The binder covers a patch of an Actinomycetota YceI family protein where a largely hydrophobic loop lies beside a helix rich in charged side chains.

Target sequence: MTATTPDVRLAAGLWVAIVDRTSATFTVSNLGFKVVHGRVAVTRGEVEVDRSGIPVGMRAELDLDTVDTGIARRDLDLRKRSLLDVDDHPVMTYTADSITRDSSGWRADGVLTLRGTSCPLVLCGAVLADSTGDAVHVLATATLDRTAVGIRAPSLMIGRTVTITIDAWLAGTVPG

Starting binder, a 70-residue minibinder: SKKEKREAKRELRKEMIELLQEKVASGEADEDDKEHLEMGEAGDPDSEFEMLVLWLLDWDPEDVEDEEEQ

Modelled complex:
């Protein structure tokens, strides 16, 4: 685990995810049973940083057509209308216009859109110590209540909480 | 083996049905619980309930479908 750097200030401007160095993973746990692990490709990520070095907005897009849990039939099942509804809604998005500092890093109070349904989602992130002036490494997490976007399943078998982890490298677009 | 996996699936499936039955009997079951109990009691191998049992085991249907008599 790379250590965080809690006092990092970013150069003002737009920071753009280096998509082939950025990953999104998720886990769904069930009480007393196995945890399902999966990944989804991130196709776009942007963070806007103001003149004071403070993130002020962000957006991300994930391609649900790429969902991969390691079991081919499960990946097909996840595409169903009752689950991810991939054929009608292949892109999951997150946008936040409010990003604040908390005790462990940065907190975004944003909106997730999944299955054509939007819900509030808190994304908490930290800049990792292996960041440079030109490339920033961020680890971020969110917990999603799947019922907020209409994904139904018996909670005894499939937990309501989906833990999402984003491991991202961002490139700055503003000269230092 | 596939035979051992089919037996393990049968046992988990039975346990899940029993737990869902208890939840319904106690009045704690929601609509999703009731719908999945109905699927499990009907025994349809293609139902969402059966899919979820395999998800809990982290198995592909091919791991247990050897020589199926459908």
């Amino acid at each position: 685990m790379t250590a965080t750097t809690p006092d990092v200030r970013l150069a003002a401007g737009l920071w753009v995810a280096i998509v082939d160095r950025t990953s999104a993973t998720f886990t769904v746990s069930n009480l007393g049973f196995k945890v399902v692990h999966g990944r989804v490709a991130v196709t776009r990520g942007e963070v806007e940083v103001d003149r004071s070095g403070i993130p002020v907005g962000m957006r991300a897009e994930l391609d649900l057509d790429t969902v991969d849990t390691g079991i081919a039939r499960r990946d097909l099942d996840l595409r169903k209308r009752s689950l991810l509804d991939v054929d009608d809604h292949p892109v999951m998005t997150y946008t936040a216009d409010s990003i604040t500092r908390d005790s462990s890093g940065w907190r975004a109070d944003g909106v997730l859109t999944l299955r054509g349904t939007s819900c509030p989602l808190v994304l908490c992130g930290a800049v990792l110590a292996d960041s440079t002036g030109d490339a920033v490494h961020v680890l971020a997490t969110a917990t999603l209540d799947r019922t907020a976007v209409g994904i139904r399943a018996p909670s005894l078998m499939i937990g309501r909480t989906v833990t999402i982890t984003i491991d991202a490298w961002l490139a700055g677009t503003v000269p230092g | 083996s596939k035979k051992e996996k089919r037996e393990a699936k049968r046992e988990l499936r039975k346990e899940m049905i029993e737990l869902l039955q208890e939840k319904v009997a106690s009045g704690e079951a929601d609509e999703d619980d009731k719908e999945h109990l109905e699927m499990g009691e009907a025994g349809d191998p293609d139902s969402e309930f059966e899919m979820l049992v395999l998800w809990l085991l982290d198995w592909d249907p091919e791991d247990v479908e050897d020589e199926e008599e459908q």

All structures and outcomes here come from prediction, and no affinity has been measured. Each variant is built on the best design so far, the baseline. Mutated residues are always the binder's, and the partners they contact are the target's.

We begin with Met51Ala and Leu57Ile in the third helix, where Met51 rests against target Asp77 and Leu57 grazes Lys34. Together they are predicted to loosen binding. No reliable pose emerges, so new contacts cannot be read, but alanine probably gives up methionine's packing.

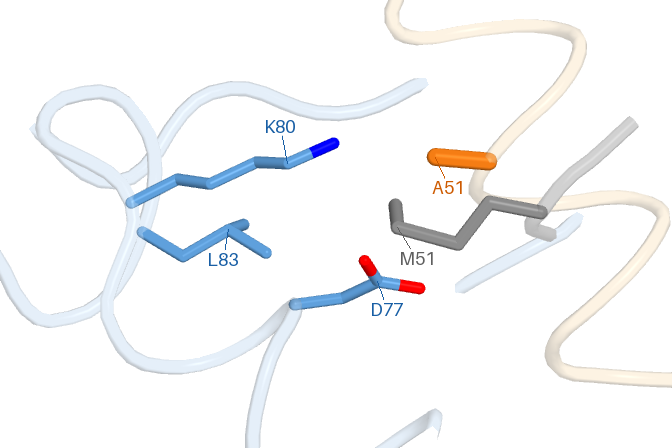
Met51Ala near target Asp77, Lys80 and Leu83, with the old side chain gray, the new one orange and target residues blue, as in all close-ups. Here and below, any dashes link polar atoms that lie close in one sampled model; some don't hold up in repeat predictions, and the text doesn't count them.

Next come Asp33Asn, at a second-helix residue brushing target Pro154 and Ser155, and Leu56Ile, at a third-helix residue lying against Asn30 and Met157. Predicted affinity decreases. The placement is uncertain; leucine's particular shape may matter, though the lost charge could also contribute.

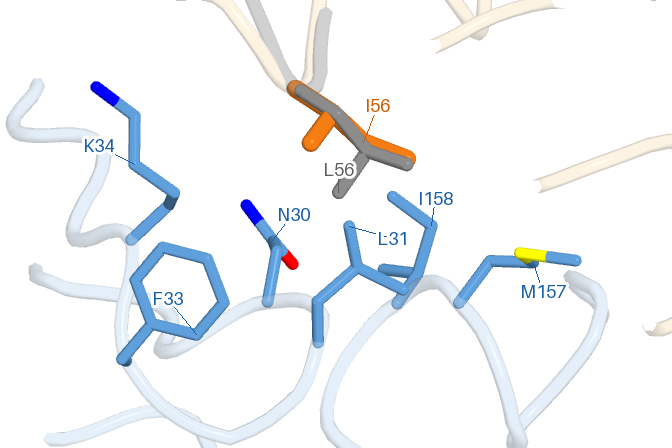
Leu56Ile with target Asn30, Leu31 and Met157.

Glu35Asn replaces a second-helix salt bridge partner of target Arg152, while Met51Phe changes the side chain against Asp77. This variant should bind less avidly than the baseline. It docks without confidence, perhaps because asparagine is short and neutral, or because a rigid ring cannot adapt as methionine does.

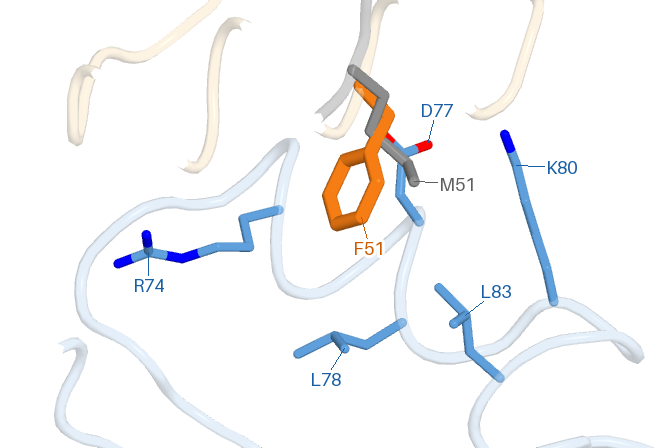
Met51Phe with target Asp77, Lys80 and Leu83.

Asp32, in the second helix, pairs with target Arg152 and touches Ala153; Asp58, in the loop after the third helix, pairs with Lys34 and Arg74. Asp32Tyr with Asp58Met greatly weakens predicted binding. No dependable complex forms, plausibly because neither replacement can make those salt bridges.

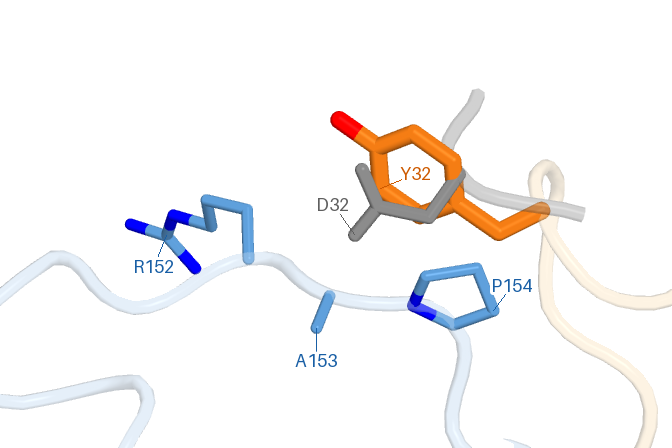
Asp32Tyr with target Arg152, Ala153 and Pro154.

His36Lys alters the second-helix residue on target Pro154, and Leu56Phe the one against Asn30 and Met157. The computed outcome is a large loss, with no settled pose. Lysine would bring positive charge near target Arg152, and phenylalanine may not fit leucine's space.

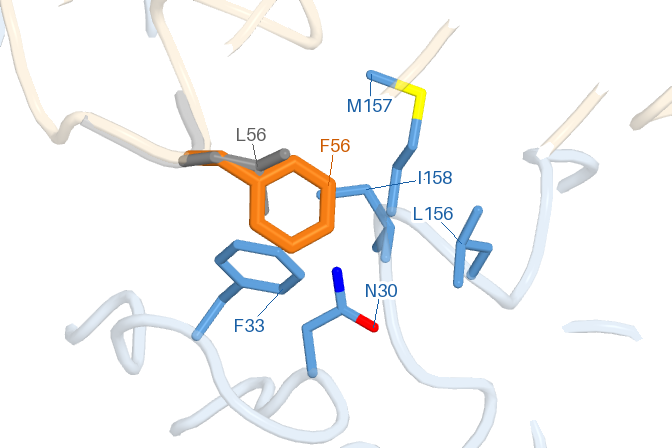
Leu56Phe, superposed on the baseline pose, with target Asn30, Phe33 and Met157.

Glu48Lys changes a third-helix residue that hydrogen-bonds to target Ser82. On its own, it is predicted to loosen binding. The docking is unresolved, but lysine cannot accept that hydrogen bond and may be repelled by nearby target Lys80 and Arg152.

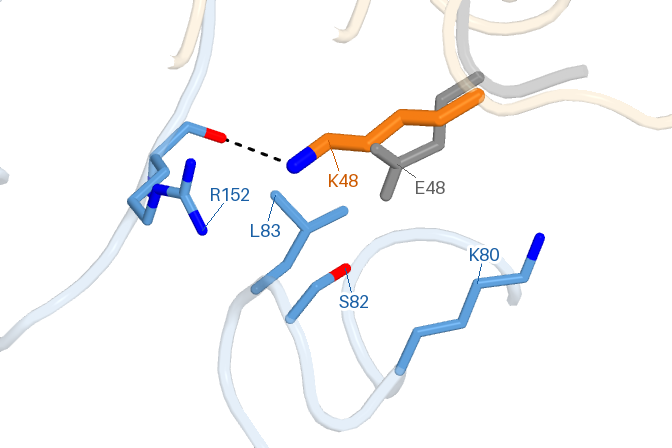
Glu48Lys with target Lys80, Ser82 and Arg152.

Val53Lys and Leu57Ile involve two third-helix residues that only skim target Met157 and Lys34, respectively. Predicted affinity falls sharply, and the model finds no convincing placement. Such slight contacts do not explain the drop; the binder's own packing may be disturbed.

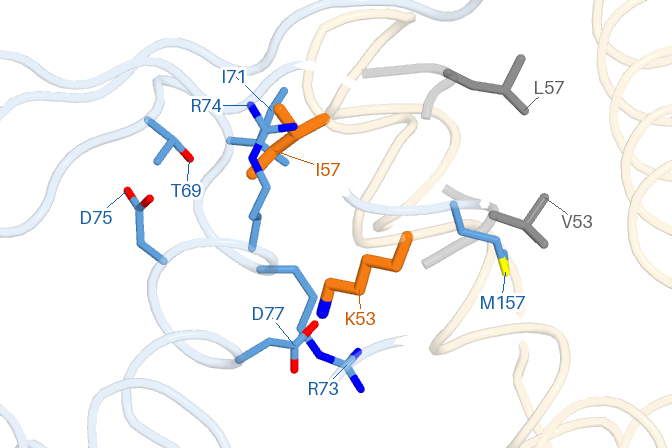
Leu57Ile and Val53Lys, superposed on the baseline pose, with target Ile71, Arg74 and Met157.

Asp32Arg and Asp58Gln return to the aspartates paired with target Arg152 and with Lys34 and Arg74. The binder should now hold the target less avidly. Its pose is unreliable, and again the likely cause is losing acids that face basic residues.

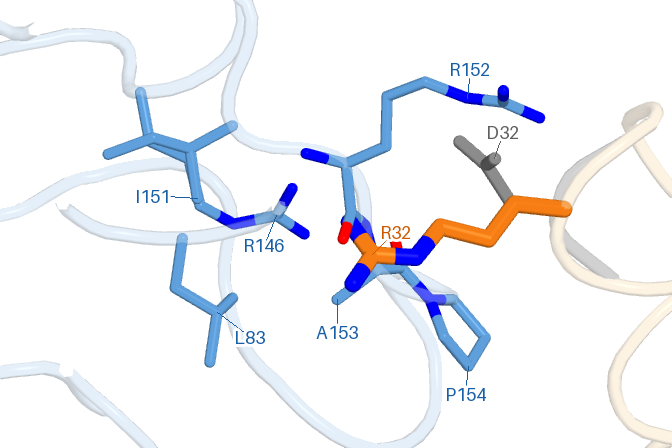
Asp32Arg, superposed on the baseline pose, with target Arg146, Arg152 and Pro154.

Trp55, in the third helix, lies against target Arg74, Leu78 and Leu83. Trp55His, combined with Asp58Trp at the neighboring salt bridges, weakens modelled binding. No trustworthy pose results. Histidine would cover less hydrophobic surface, and tryptophan at 58 supplies no charge.

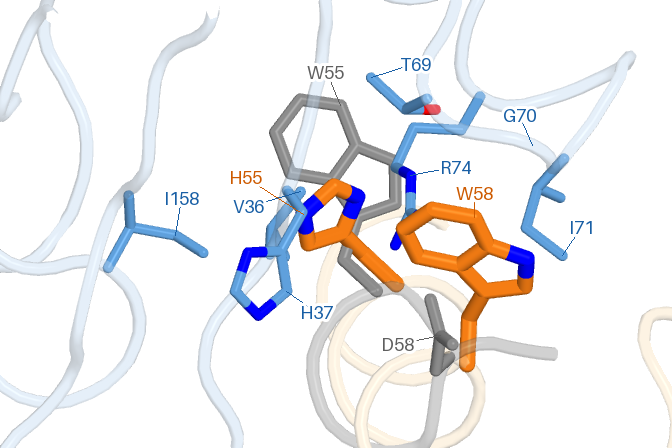
Trp55His and Asp58Trp, superposed on the baseline pose, with target Ile71, Arg74 and Ile158.

Leu19Met changes a first-helix contact with target Leu156, and Leu56Tyr the contact with Asn30 and Met157. The prediction is a large loss, without a credible docking. Branched and aromatic replacements for Leu56 have now all fared poorly, suggesting a close fit, although each came with another mutation.

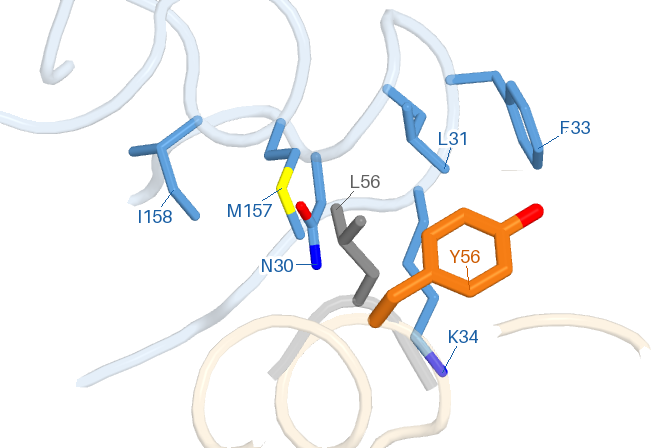
Leu56Tyr with target Asn30, Leu31 and Met157.

His36Phe revisits the residue on target Pro154, alongside Asp60Thr at a loop residue touching Ile71. The pair is predicted to tighten binding and becomes the baseline. Phe36 spans target Ala153 and Pro154, while Thr60 lies against Arg73. Elsewhere, binder Met51 gains Lys80, Asp58 gains Ile71, and Asp32 loses Ala153. A nonpolar ring plausibly suits the alanine and proline better than histidine does, but credit cannot be divided between the mutations.

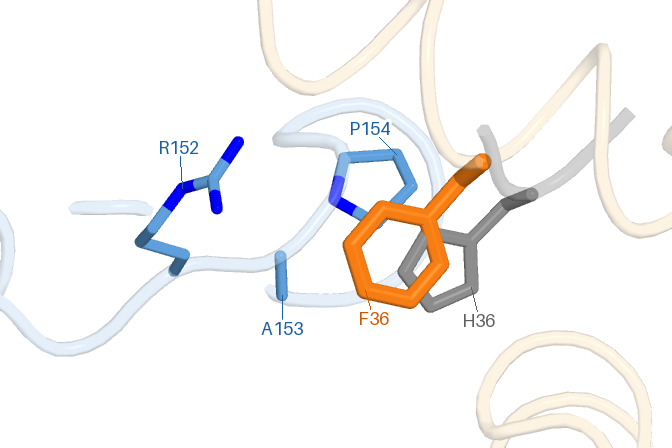
His36Phe with target Arg152, Ala153 and Pro154.

Met16Ile changes a first-helix residue that, in this baseline, touches target Leu31 and Met157. Predicted affinity increases, and the mutation is kept. Ile16 retains only the Met157 contact, so added contacts are not the explanation; a less flexible hydrophobic side chain may simply sit more steadily.

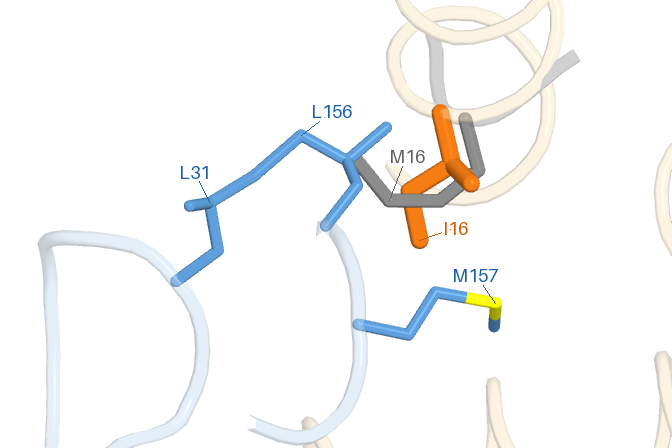
Met16Ile with target Leu31, Leu156 and Met157.

Lys23Arg alters a first-helix residue just reaching target Ser155, and Pro61Lys a loop residue resting on Arg73. This variant should bind far less avidly. Arg23 keeps the glancing contact and binder Leu52 gains Ala153, but Lys61 has no lasting partner. Proline's packing and rigidity are probably missed, and lysine may be repelled by target Arg73.

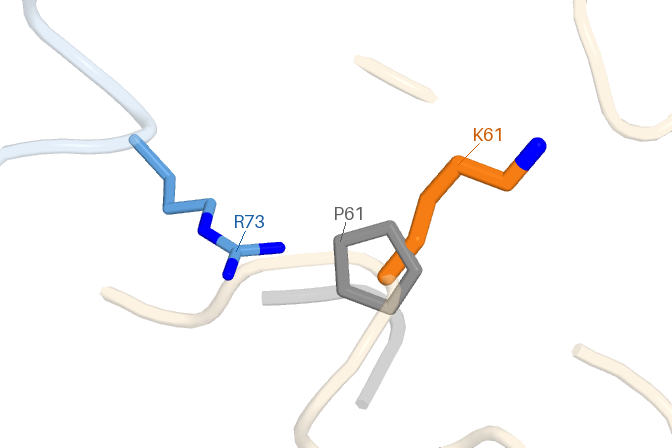
Pro61Lys with target Arg73.

Ala8Met, at a first-helix position with no consistent target contact, leaves predicted binding essentially as it is, and the baseline stays. Met8 does not engage the target either. A hydrogen bond from binder Trp55 to target Asp77 disappears, with no evident cost.

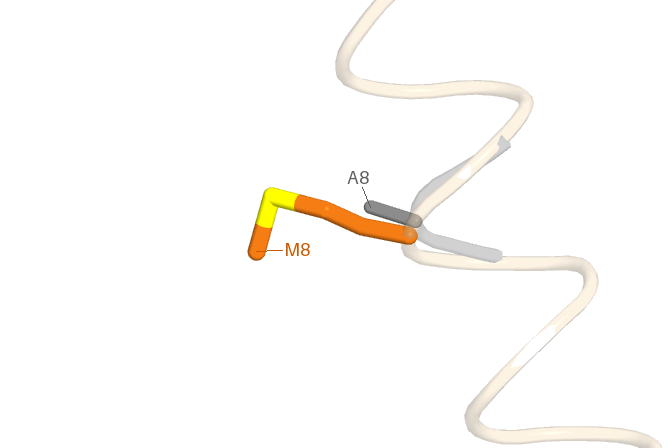
Ala8Met, with no target residue close enough to draw.

Asp33Tyr changes the residue brushing target Pro154 and Ser155, and Phe49Ile a third-helix residue packed against Met157. The computed result is a large loss, leaving the pose undetermined. Isoleucine may not replace the ring's packing on methionine, though removing the charge at 33 could matter too.

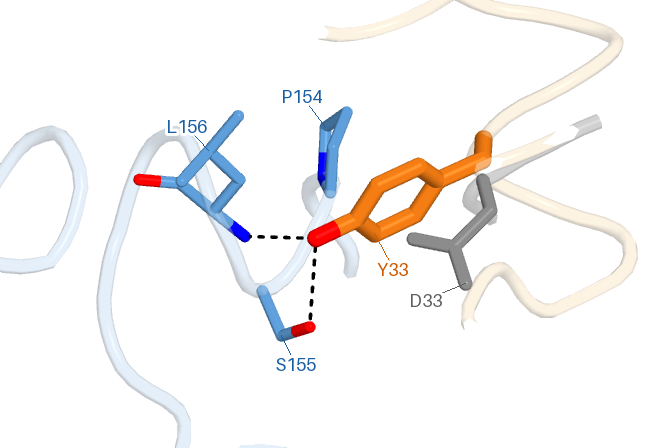
Asp33Tyr with target Pro154, Ser155 and Leu156.

Met51 now touches target Asp77 and Lys80, and Asp58 touches Ile71 while pairing with Lys34 and Arg74. Met51Pro with Asp58Asn is predicted to loosen binding greatly. No reliable complex emerges. Proline probably disrupts the helix as well as forfeiting methionine's contacts, and asparagine keeps aspartate's shape without its charge.

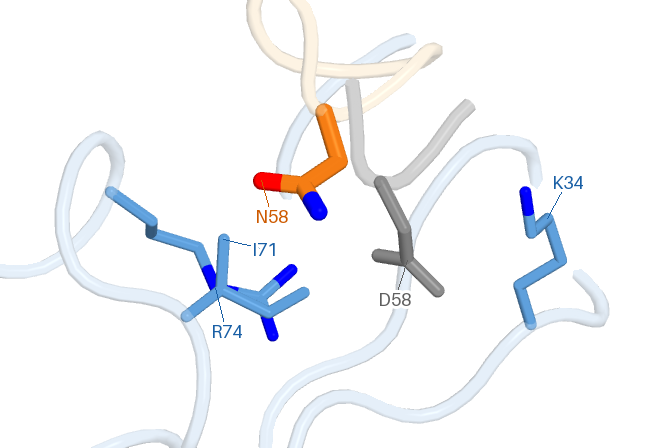
Asp58Asn with target Lys34, Ile71 and Arg74.

Glu15Leu, in the first helix, and Trp59Leu, in the loop, replace residues with no persistent target contact. Predicted affinity increases, and both are carried forward. Neither leucine engages the target, so contacts do not explain the gain; the effect may lie within the binder's fold.

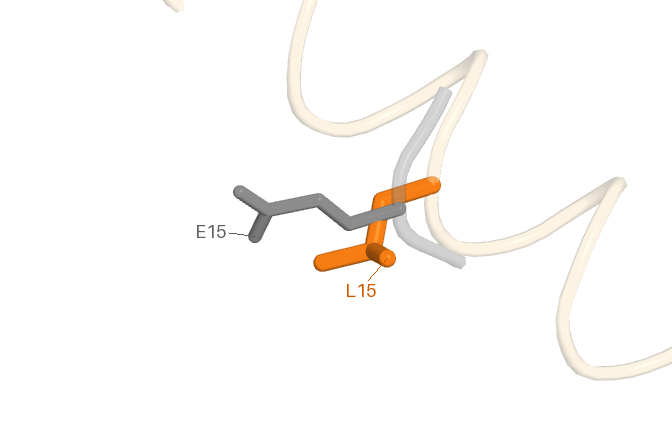
Glu15Leu, with no target residue close enough to draw.

That variant is the best overall, carrying Glu15Leu, Met16Ile, His36Phe, Trp59Leu and Asp60Thr. It has a confidently modelled interface and is predicted to bind far better than the starting design.

Final binder: SKKEKREAKRELRKLIIELLQEKVASGEADEDDKEFLEMGEAGDPDSEFEMLVLWLLDLTPEDVEDEEEQ

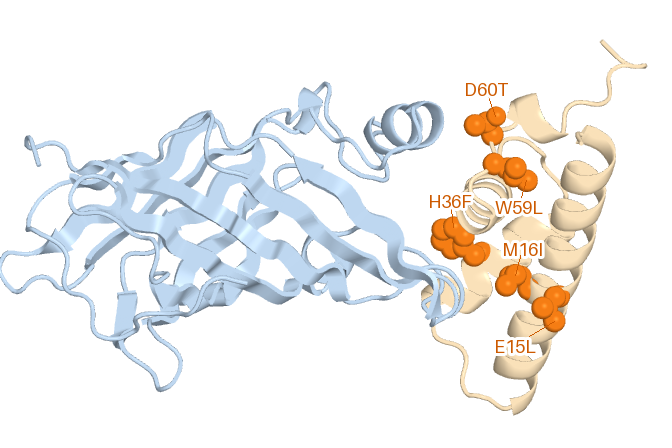
The final complex, with the target pale blue, the binder pale orange and side chains that differ from the start as orange spheres.

The predictions favor a hydrophobic center bordered by acidic side chains. Binder Ile16, Phe49, Leu52 and Leu56 gather around target Met157, Leu19 and Leu20 cover Leu156, and Phe36 lies over Arg152, Ala153 and Pro154. On the target's helical side, the modelled interface uses a flexible Met51 against Asp77, Lys80 and Leu83, and a broad Trp55 that covers Arg74, Leu78 and Leu83 and hydrogen-bonds to Asp77.

Around the edge, the models favor binder acids at 32 and 35 for target Arg152, at 58 for Lys34 and Arg74, and at 48 as a hydrogen-bond acceptor for Ser82. Target Arg73 is met by binder Thr60 and Pro61, with a salt bridge from Glu62.

They argue against neutralizing or reversing the acids at 32, 35, 48 and 58, adding lysine near the target's basic residues, putting proline in the third helix, or reshaping Phe49, Met51, Trp55 and Leu56. Of these warnings, only the one at Glu48 rests on a single mutation; the others are inferred from pairs.